The starting design was a minibinder of 75 residues in three helices, and its target was a carboxypeptidase regulatory-like domain-containing protein from Planctomycetales.

Target sequence, possibly a single domain: MIRQIPGRVAMSAIAAFVCAVGFGCKDNGPKNYRVSGTVTYDGKPAKRGFITFEPDFEKGNSGPGGGCEIHDGAYSTPPGKGVVGGAYKVKIVAFDGIATTQSGEDLVDGKPLFPPFHTAIEFPPHDTTSDFDVPLKPR

Starting binder: DRLRAEYEMFVRIARRFLEEVEREGAAPEEALAVAQARRFLEFAEATPPDSPEFNYGVLRFYMDEVLYYFLKRNQ

Predicted starting complex, target first:
Amino acid sequence: MIRQIPGRVAMSAIAAFVCAVGFGCKDNGPKNYRVSGTVTYDGKPAKRGFITFEPDFEKGNSGPGGGCEIHDGAYSTPPGKGVVGGAYKVKIVAFDGIATTQSGEDLVDGKPLFPPFHTAIEFPPHDTTSDFDVPLKPR
Amino acid sequence: DRLRAEYEMFVRIARRFLEEVEREGAAPEEALAVAQARRFLEFAEATPPDSPEFNYGVLRFYMDEVLYYFLKRNQ
């Protein structure tokens, strides 16, 4: 069962879909490399969350997107969900891991720890470890 | 069913967030969340939940900013 929105819908939200469509066996592109590491904020592990890697098309990276869940401050991309080397945009979202109800909605992963964090990185063409420390931003 | 329940939650959150923004205005840091909530609702209205285009994982990427700022406003 295929997963992506058909066509080439708007680039910002659809870059993940385009990357997913180009993912895997369509071509003999570069190897998909594992990315693993830690995510912290204020020196503390991010208990739950998601990290995503979007290729930076403006810097010539047309590879697939990737990403995975964060558990207890650690992440490791499963096979096929890593990177191909080159420039990437990274988004990190994280939660405190304490299931709760807020504003009439059940938050299974808990409350968000910080605004979605956006950064950029250049990945080498091999498996790598990358640790991210999210700066505190008062709100 | 679990996917449908979560989708319906996101529709409720996006609508409530935009209603608050219309009433109160948006802070500068909310600009992306406002745009993503509008795109999410446009997609939701145009795409039946049973269609092959429906991909909940992608819809969640739209909702990350919206969820954060909605909860922050309603703390």

All structures and binding outcomes described here were computed, and none was measured.

Helix 3 of the binder made most of the contact. Phe61, Asp64 and Glu65 lay on the target's strands around Lys91 and His118, Tyr68 rested on a proline-rich target loop, and Leu71 sat among the target's Gln102, Leu107 and Pro112. From helix 1, Met9, Arg12 and Ile13 gathered around target Glu105.

The first step combined Arg60Asn and Leu71Tyr. Arg60 had grazed target Phe50 and Phe95, while Leu71 had supplemented its packing with a backbone hydrogen bond to target Gln102. In the computational screen, the pair was predicted to weaken binding, and the starting sequence remained the working design. The variant could not be placed reliably. Tyrosine may have been too bulky for the leucine site, although either edit could have been responsible.

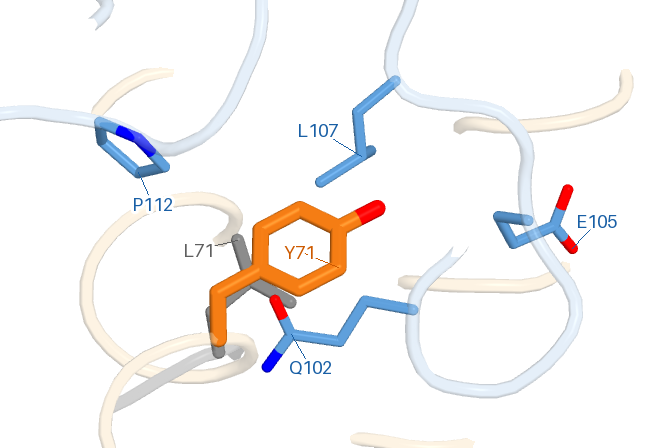
Leu71Tyr beside target Gln102, Glu105, Leu107 and Pro112, with the old side chain gray, the new one orange and target residues blue. Each close-up shows one of several predicted models, with close polar atoms joined by dashes; the text counts only contacts that most of the models share.

Next came Arg12Tyr and Lys72Trp. Arg12 had formed a salt bridge with target Glu105, and Lys72 had no regular partner. Against the target, these edits made for a worse predicted binder, with no dependable pose. Tyrosine cannot supply the positive charge that paired with the glutamate, which plausibly contributed.

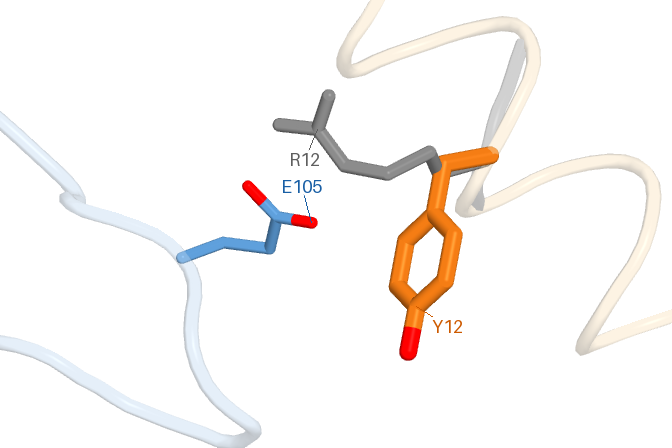
Arg12Tyr near target Glu105, with the variant overlaid on the earlier pose.

Phe70Tyr and Lys72Glu altered one residue that lay against target Ser103 and one without steady contact. The prediction classed this mutant as roughly affinity-neutral, and it was not kept. Tyr70 still met Ser103, suggesting room for a hydroxyl. As the pose shifted, binder Arg60 gained a salt bridge to target Asp109, and binder Arg16 lost its hydrogen bond to the Ser103 backbone.

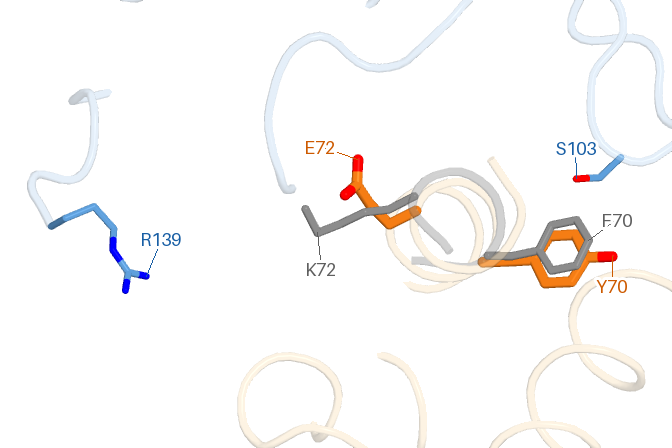
Phe70Tyr and Lys72Glu with target Ser103 and Arg139.

The following step made Met9Glu and Gln75His. Met9 had leaned on target Glu105, and Gln75 had only brushed target Gln102. The edits were expected to weaken binding, and no clear pose emerged. Repulsion between the new glutamate and Glu105 was a reasonable explanation, though not an isolated one.

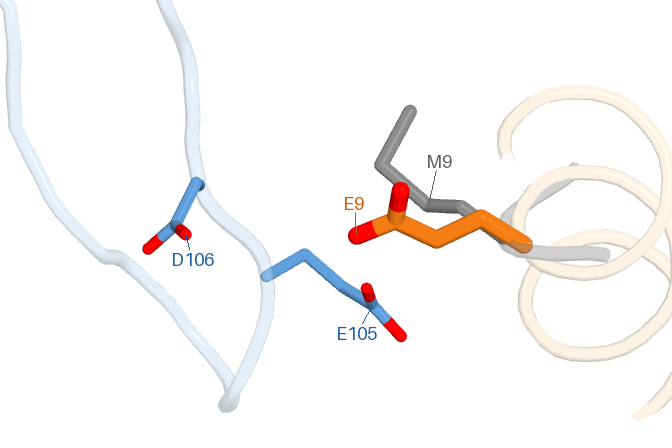
Met9Glu near target Glu105 and Asp106, with the variant overlaid on the earlier pose.

Glu65Asp shortened a side chain that had touched target Pro116 and hydrogen-bonded to target His118. Predicted affinity was near parity, and the working design stood. In a shifted pose, Asp65 traded those contacts for a salt bridge with target Lys91. Binder Asp64 lost its own bridge to that lysine, and binder Tyr56 reached target Phe50. The gains and losses apparently balanced.

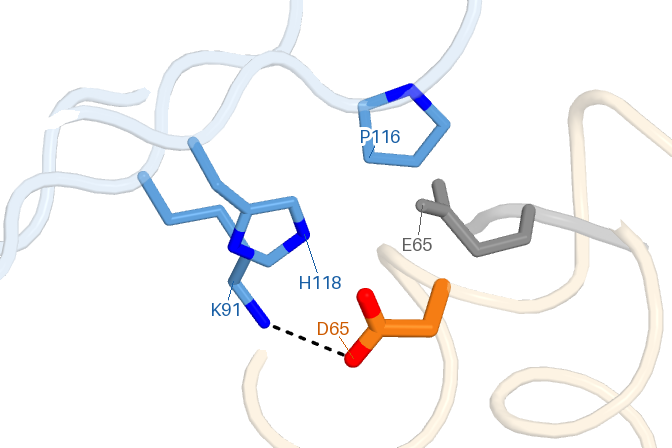
Glu65Asp with target Lys91, Pro116 and His118.

Glu53Gly and Asn55Asp changed the loop before helix 3, where neither residue held the target steadily. The screen predicted essentially unchanged binding, and the pair was set aside. The pose moved, but the new residues found no lasting partners either, suggesting that these positions contributed little.

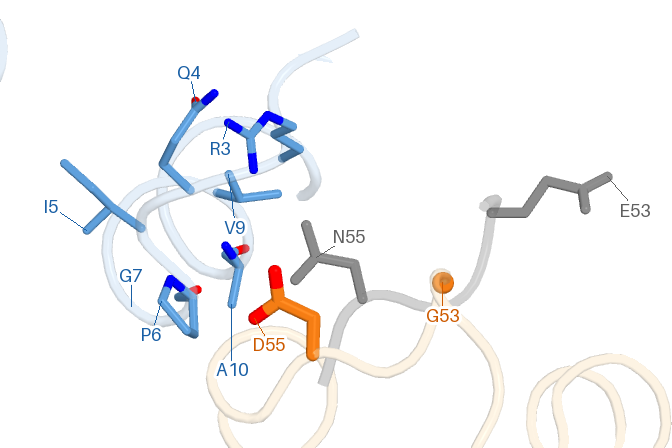
Glu53Gly and Asn55Asp with target residues Arg3 to Gly7, Val9 and Ala10.

Val58Met was then paired with Tyr68Met. Val58 had scarcely reached target Ile5, whereas Tyr68 had nestled against target Pro112, Phe114, Pro115 and Pro116. The result was a worse binder in the model, and its placement was uncertain. Aromatic rings pack well against prolines, so exchanging that flat face for a flexible chain was the likelier cause.

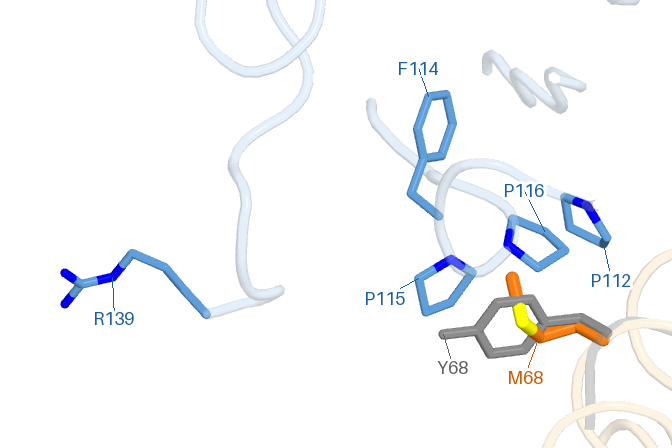
Tyr68Met with target Pro112, Phe114, Pro115 and Pro116.

Ile13Gln and Glu29Asp followed. Ile13 had pressed against target Glu105, and Glu29 had no consistent contact. The mutant was computed to be affinity-reducing. In the altered pose, Gln13 only skimmed Glu105 and binder Met9 lost it altogether, although binder Asn74 reached target Ser103. Isoleucine may have helped to seat helix 1 in a way that polar glutamine could not.

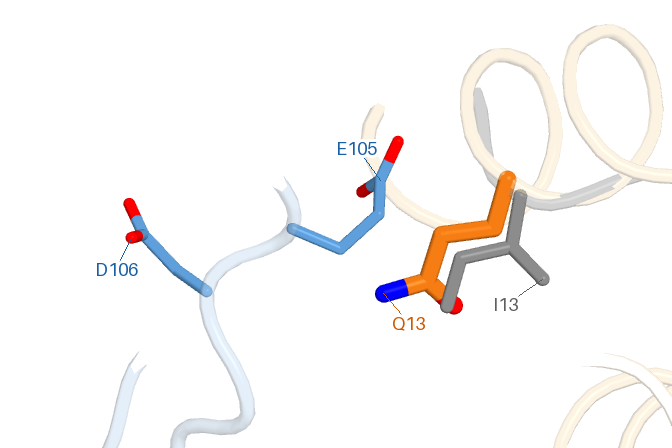
Ile13Gln near target Glu105 and Asp106, with the old binder overlaid on the new pose.

Leu32Ser and Leu71Glu replaced two leucines, one marginally touching target His118 and the other lodged against target Gln102, Leu107 and Pro112. Together they were expected to weaken binding greatly, and no reliable complex was found. Burying a charge in the largely nonpolar site of Leu71 was probably costly, and serine may also have destabilized helix 2.

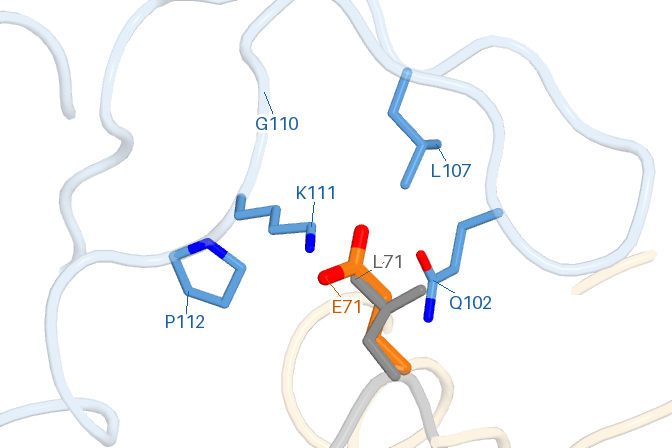
Leu71Glu with target Gln102, Leu107, Gly110, Lys111 and Pro112.

Tyr56Arg and Gly57Ile lay at the beginning of helix 3, where neither original residue had a steady target partner. This variant showed a predicted affinity gain and became the working design. With the pose shifted, Arg56 lay against target Phe50 and formed a salt bridge with target Glu69, while Ile57 covered target Val21, Gly67 and Cys68. Binder Phe43 also met target Val18. A new charge pair and added nonpolar surface seemed to extend the interface, but their shares could not be separated.

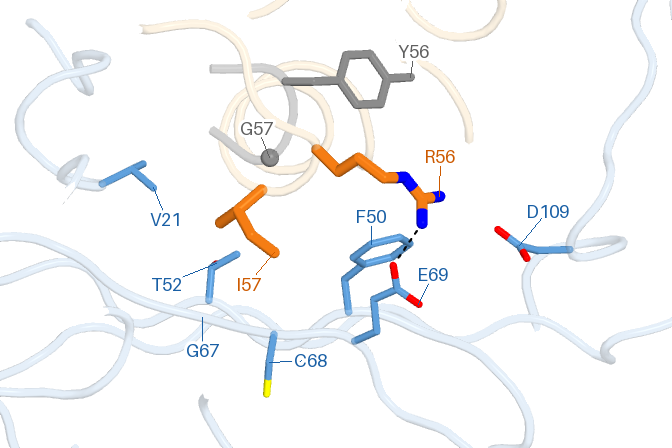
Tyr56Arg and Gly57Ile with target Val21, Phe50, Gly67, Cys68 and Glu69, the old binder overlaid on the new pose.

On that background came Asp64Ile and Asn74Tyr. Asp64 had contacted target Lys91 and Val93, and the Asn74 backbone had hydrogen-bonded to target Gln102 and Ser103. The screen predicted much weaker binding and gave no trustworthy pose. Removing an acid beside Lys91 may have hurt, as may adding a large ring at the helix end.

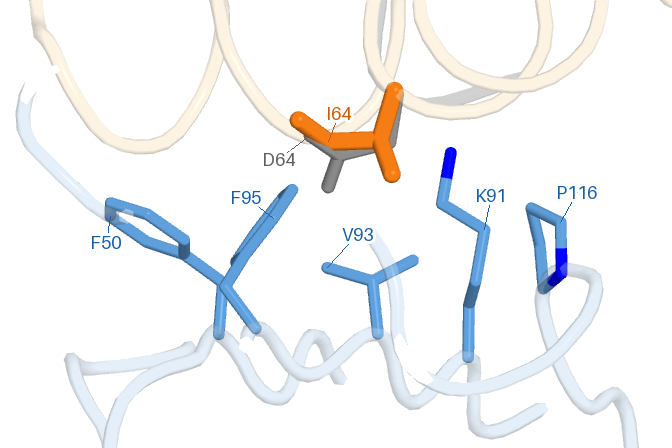
Asp64Ile with target Phe50, Lys91, Val93, Phe95 and Pro116, the variant overlaid on the earlier pose.

Arg16Gln replaced a residue that by then both hydrogen-bonded to the backbone of target Ser103 and formed a salt bridge with target Glu105. It made for an essentially unchanged binder in the prediction and was not adopted. Gln16 kept neither contact, which implied that they added little, as is common for polar interactions exposed to water.

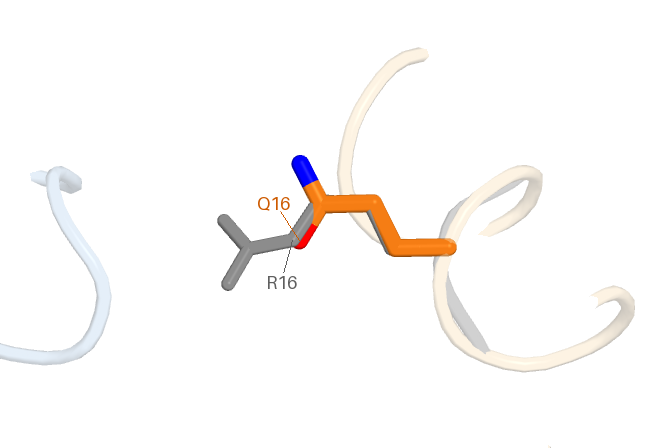
Arg16Gln, with the old binder overlaid on the new pose and no target residue near enough to draw.

Gln36Asn and Phe43Trp both fell in helix 2. Gln36 had no stable contact, and Phe43 had touched target Val18. The prediction classed the mutant as affinity-enhancing, and both edits were carried forward. Asn36 remained unengaged and Trp43 stayed on Val18. The larger ring may have packed more fully, but the contacts did not explain the gain.

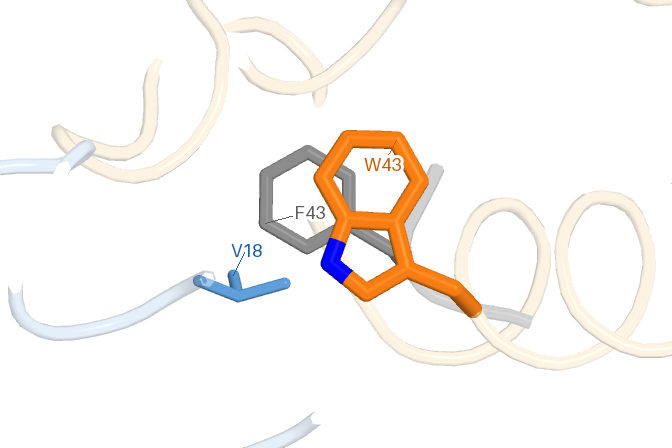
Phe43Trp with target Val18.

Phe61Arg exchanged a ring that lay against target Ile14, Phe17 and Glu54, at a position whose backbone hydrogen-bonded to target Lys91. The edit was expected to weaken binding. Arg61 kept the backbone bond and formed a salt bridge with Glu54, but the ring's packing disappeared. Binder Trp43 and Val58 also left target Val18, and binder Ile57 left target Val21. The charge pair apparently could not repay the lost nonpolar contact.

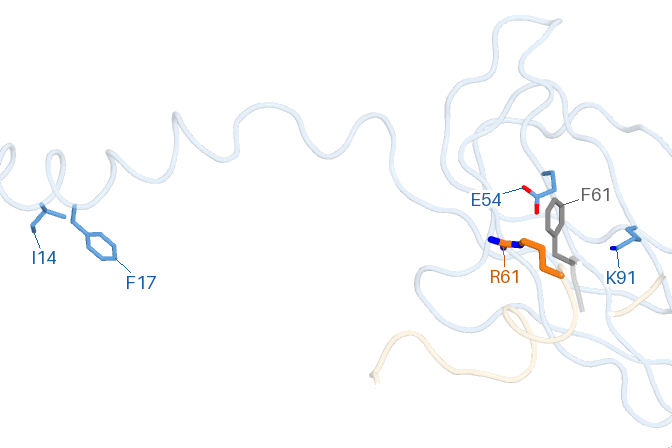
Phe61Arg with target Ile14, Phe17, Glu54 and Lys91.

Leu59Met changed a helix 3 residue with no persistent target contact. It brought a predicted affinity gain and joined the working design. Met59 did not engage the target either. Indeed, binder Trp43 and Val58 lost target Val18, and binder Arg60 lost target Phe95. The contacts offered no explanation, although adjusted packing within the binder was possible.

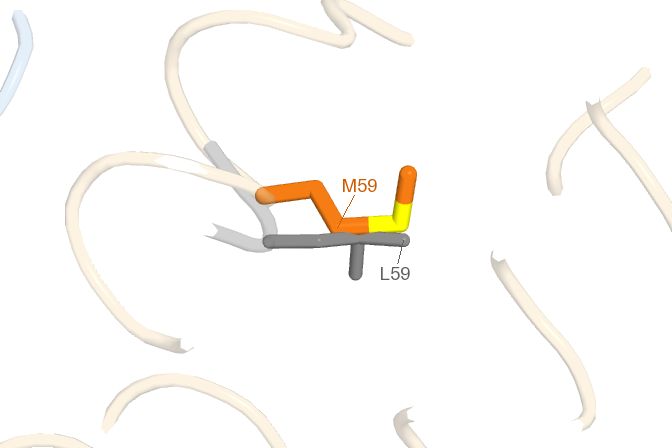
Leu59Met, with no target residue near enough to draw.

Arg16Gln then returned alongside Leu71Phe. Arg16 had still engaged target Ser103 and Glu105, and Leu71 had occupied its site at target Gln102, Leu107 and Pro112. In the screen, the pair was predicted to weaken binding sharply. Gln16 again made no steady contact, while Phe71 retained Gln102 and Leu107 but lost Pro112. Among other rearrangements, binder Leu67 left target Phe95, and the backbone bond of binder Asn74 moved from Ser103 to Gln102. Because Arg16Gln alone had been about neutral on an earlier background, a poorly fitting ring was the probable cause.

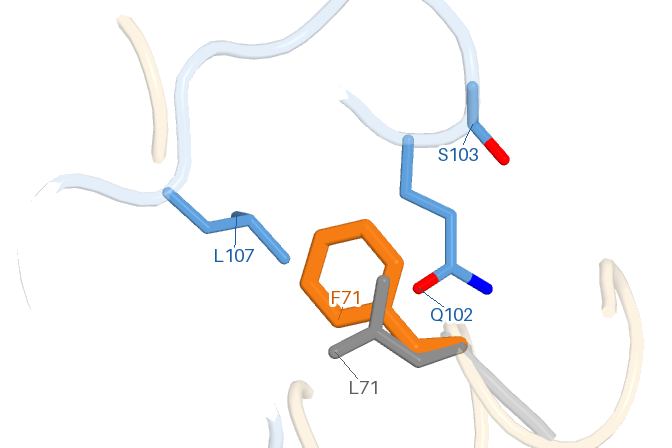
Leu71Phe with target Gln102, Ser103 and Leu107, the old binder overlaid on the new pose.

Another step combined Arg56Lys and Phe61Trp. Arg56 had paired with target Glu69, and Phe61 had rested on target Thr52 and Glu54. These edits made for a worse predicted binder. Yet Lys56 preserved the salt bridge and touched target Phe50, Trp61 added a hydrogen bond to Glu54 and packing against target Lys91, and binder Asp64 regained its bridge to that lysine. The contacts did not account for the loss.

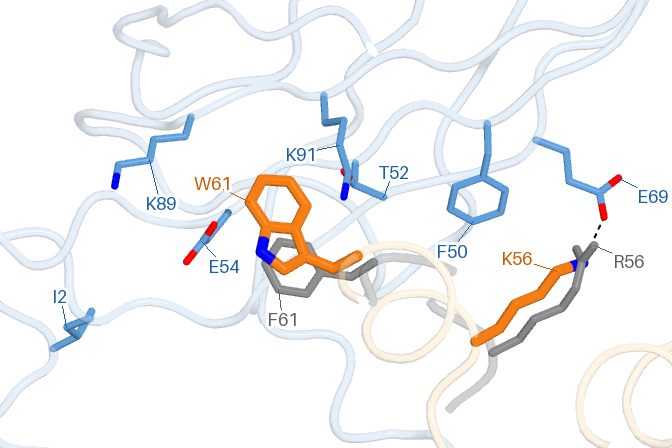
Arg56Lys and Phe61Trp with target Phe50, Thr52, Glu54, Glu69 and Lys91.

Met9Glu was also tried with Glu65Gly. Met9 had lain against target Glu105, and Glu65 had engaged target Lys91, Pro116 and His118. The variant showed a large predicted affinity loss and had no well-defined pose. Repulsion at Glu105 may have been compounded by glycine, which removed a salt-bridging side chain and tends to loosen helices.

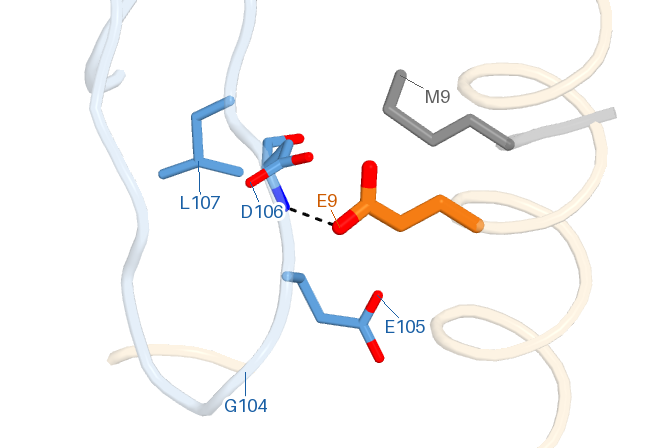
Met9Glu with target Gly104, Glu105, Asp106 and Leu107.

The best design overall carried Gln36Asn, Phe43Trp, Tyr56Arg, Gly57Ile and Leu59Met. It was predicted to bind far better than the start, with a confidently modelled interface.

Final binder: DRLRAEYEMFVRIARRFLEEVEREGAAPEEALAVANARRFLEWAEATPPDSPEFNRIVMRFYMDEVLYYFLKRNQ

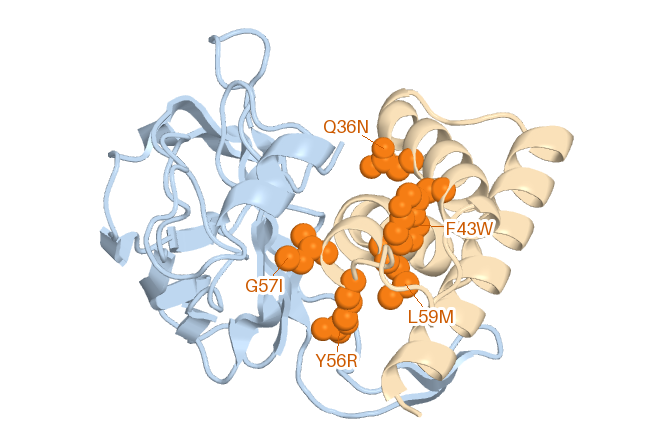
The final complex, with the target pale blue, the binder pale orange and side chains that differ from the start as orange spheres.

The predictions favored a binder that engaged this target along the length of helix 3. At one end, they preferred Arg56 opposite target Glu69 together with nonpolar Ile57, which finally lay against target Phe50, Gly66, Gly67 and Lys81. In the middle, they favored Phe61 over target Thr52 and Glu54, and acids at binder positions 64 and 65 near target Lys91, with either acid tolerated at 65. Farther along, they favored aromatic Tyr68 on the target's prolines and aliphatic Leu71 beside target Leu107. On helix 1, nonpolar Met9 and Ile13 and positive Arg12 suited target Glu105, whereas Arg16 appeared dispensable. Binder Met59 and the Asn36 and Trp43 pair helped for reasons that remained unclear.

The changes to avoid, judged mostly from paired edits, were an acid at binder position 9, loss of the charge at 12 or 64, a polar residue at 13, arginine or tryptophan at 61, glycine at 65, loss of the ring at 68, and an aromatic or acidic side chain at 71.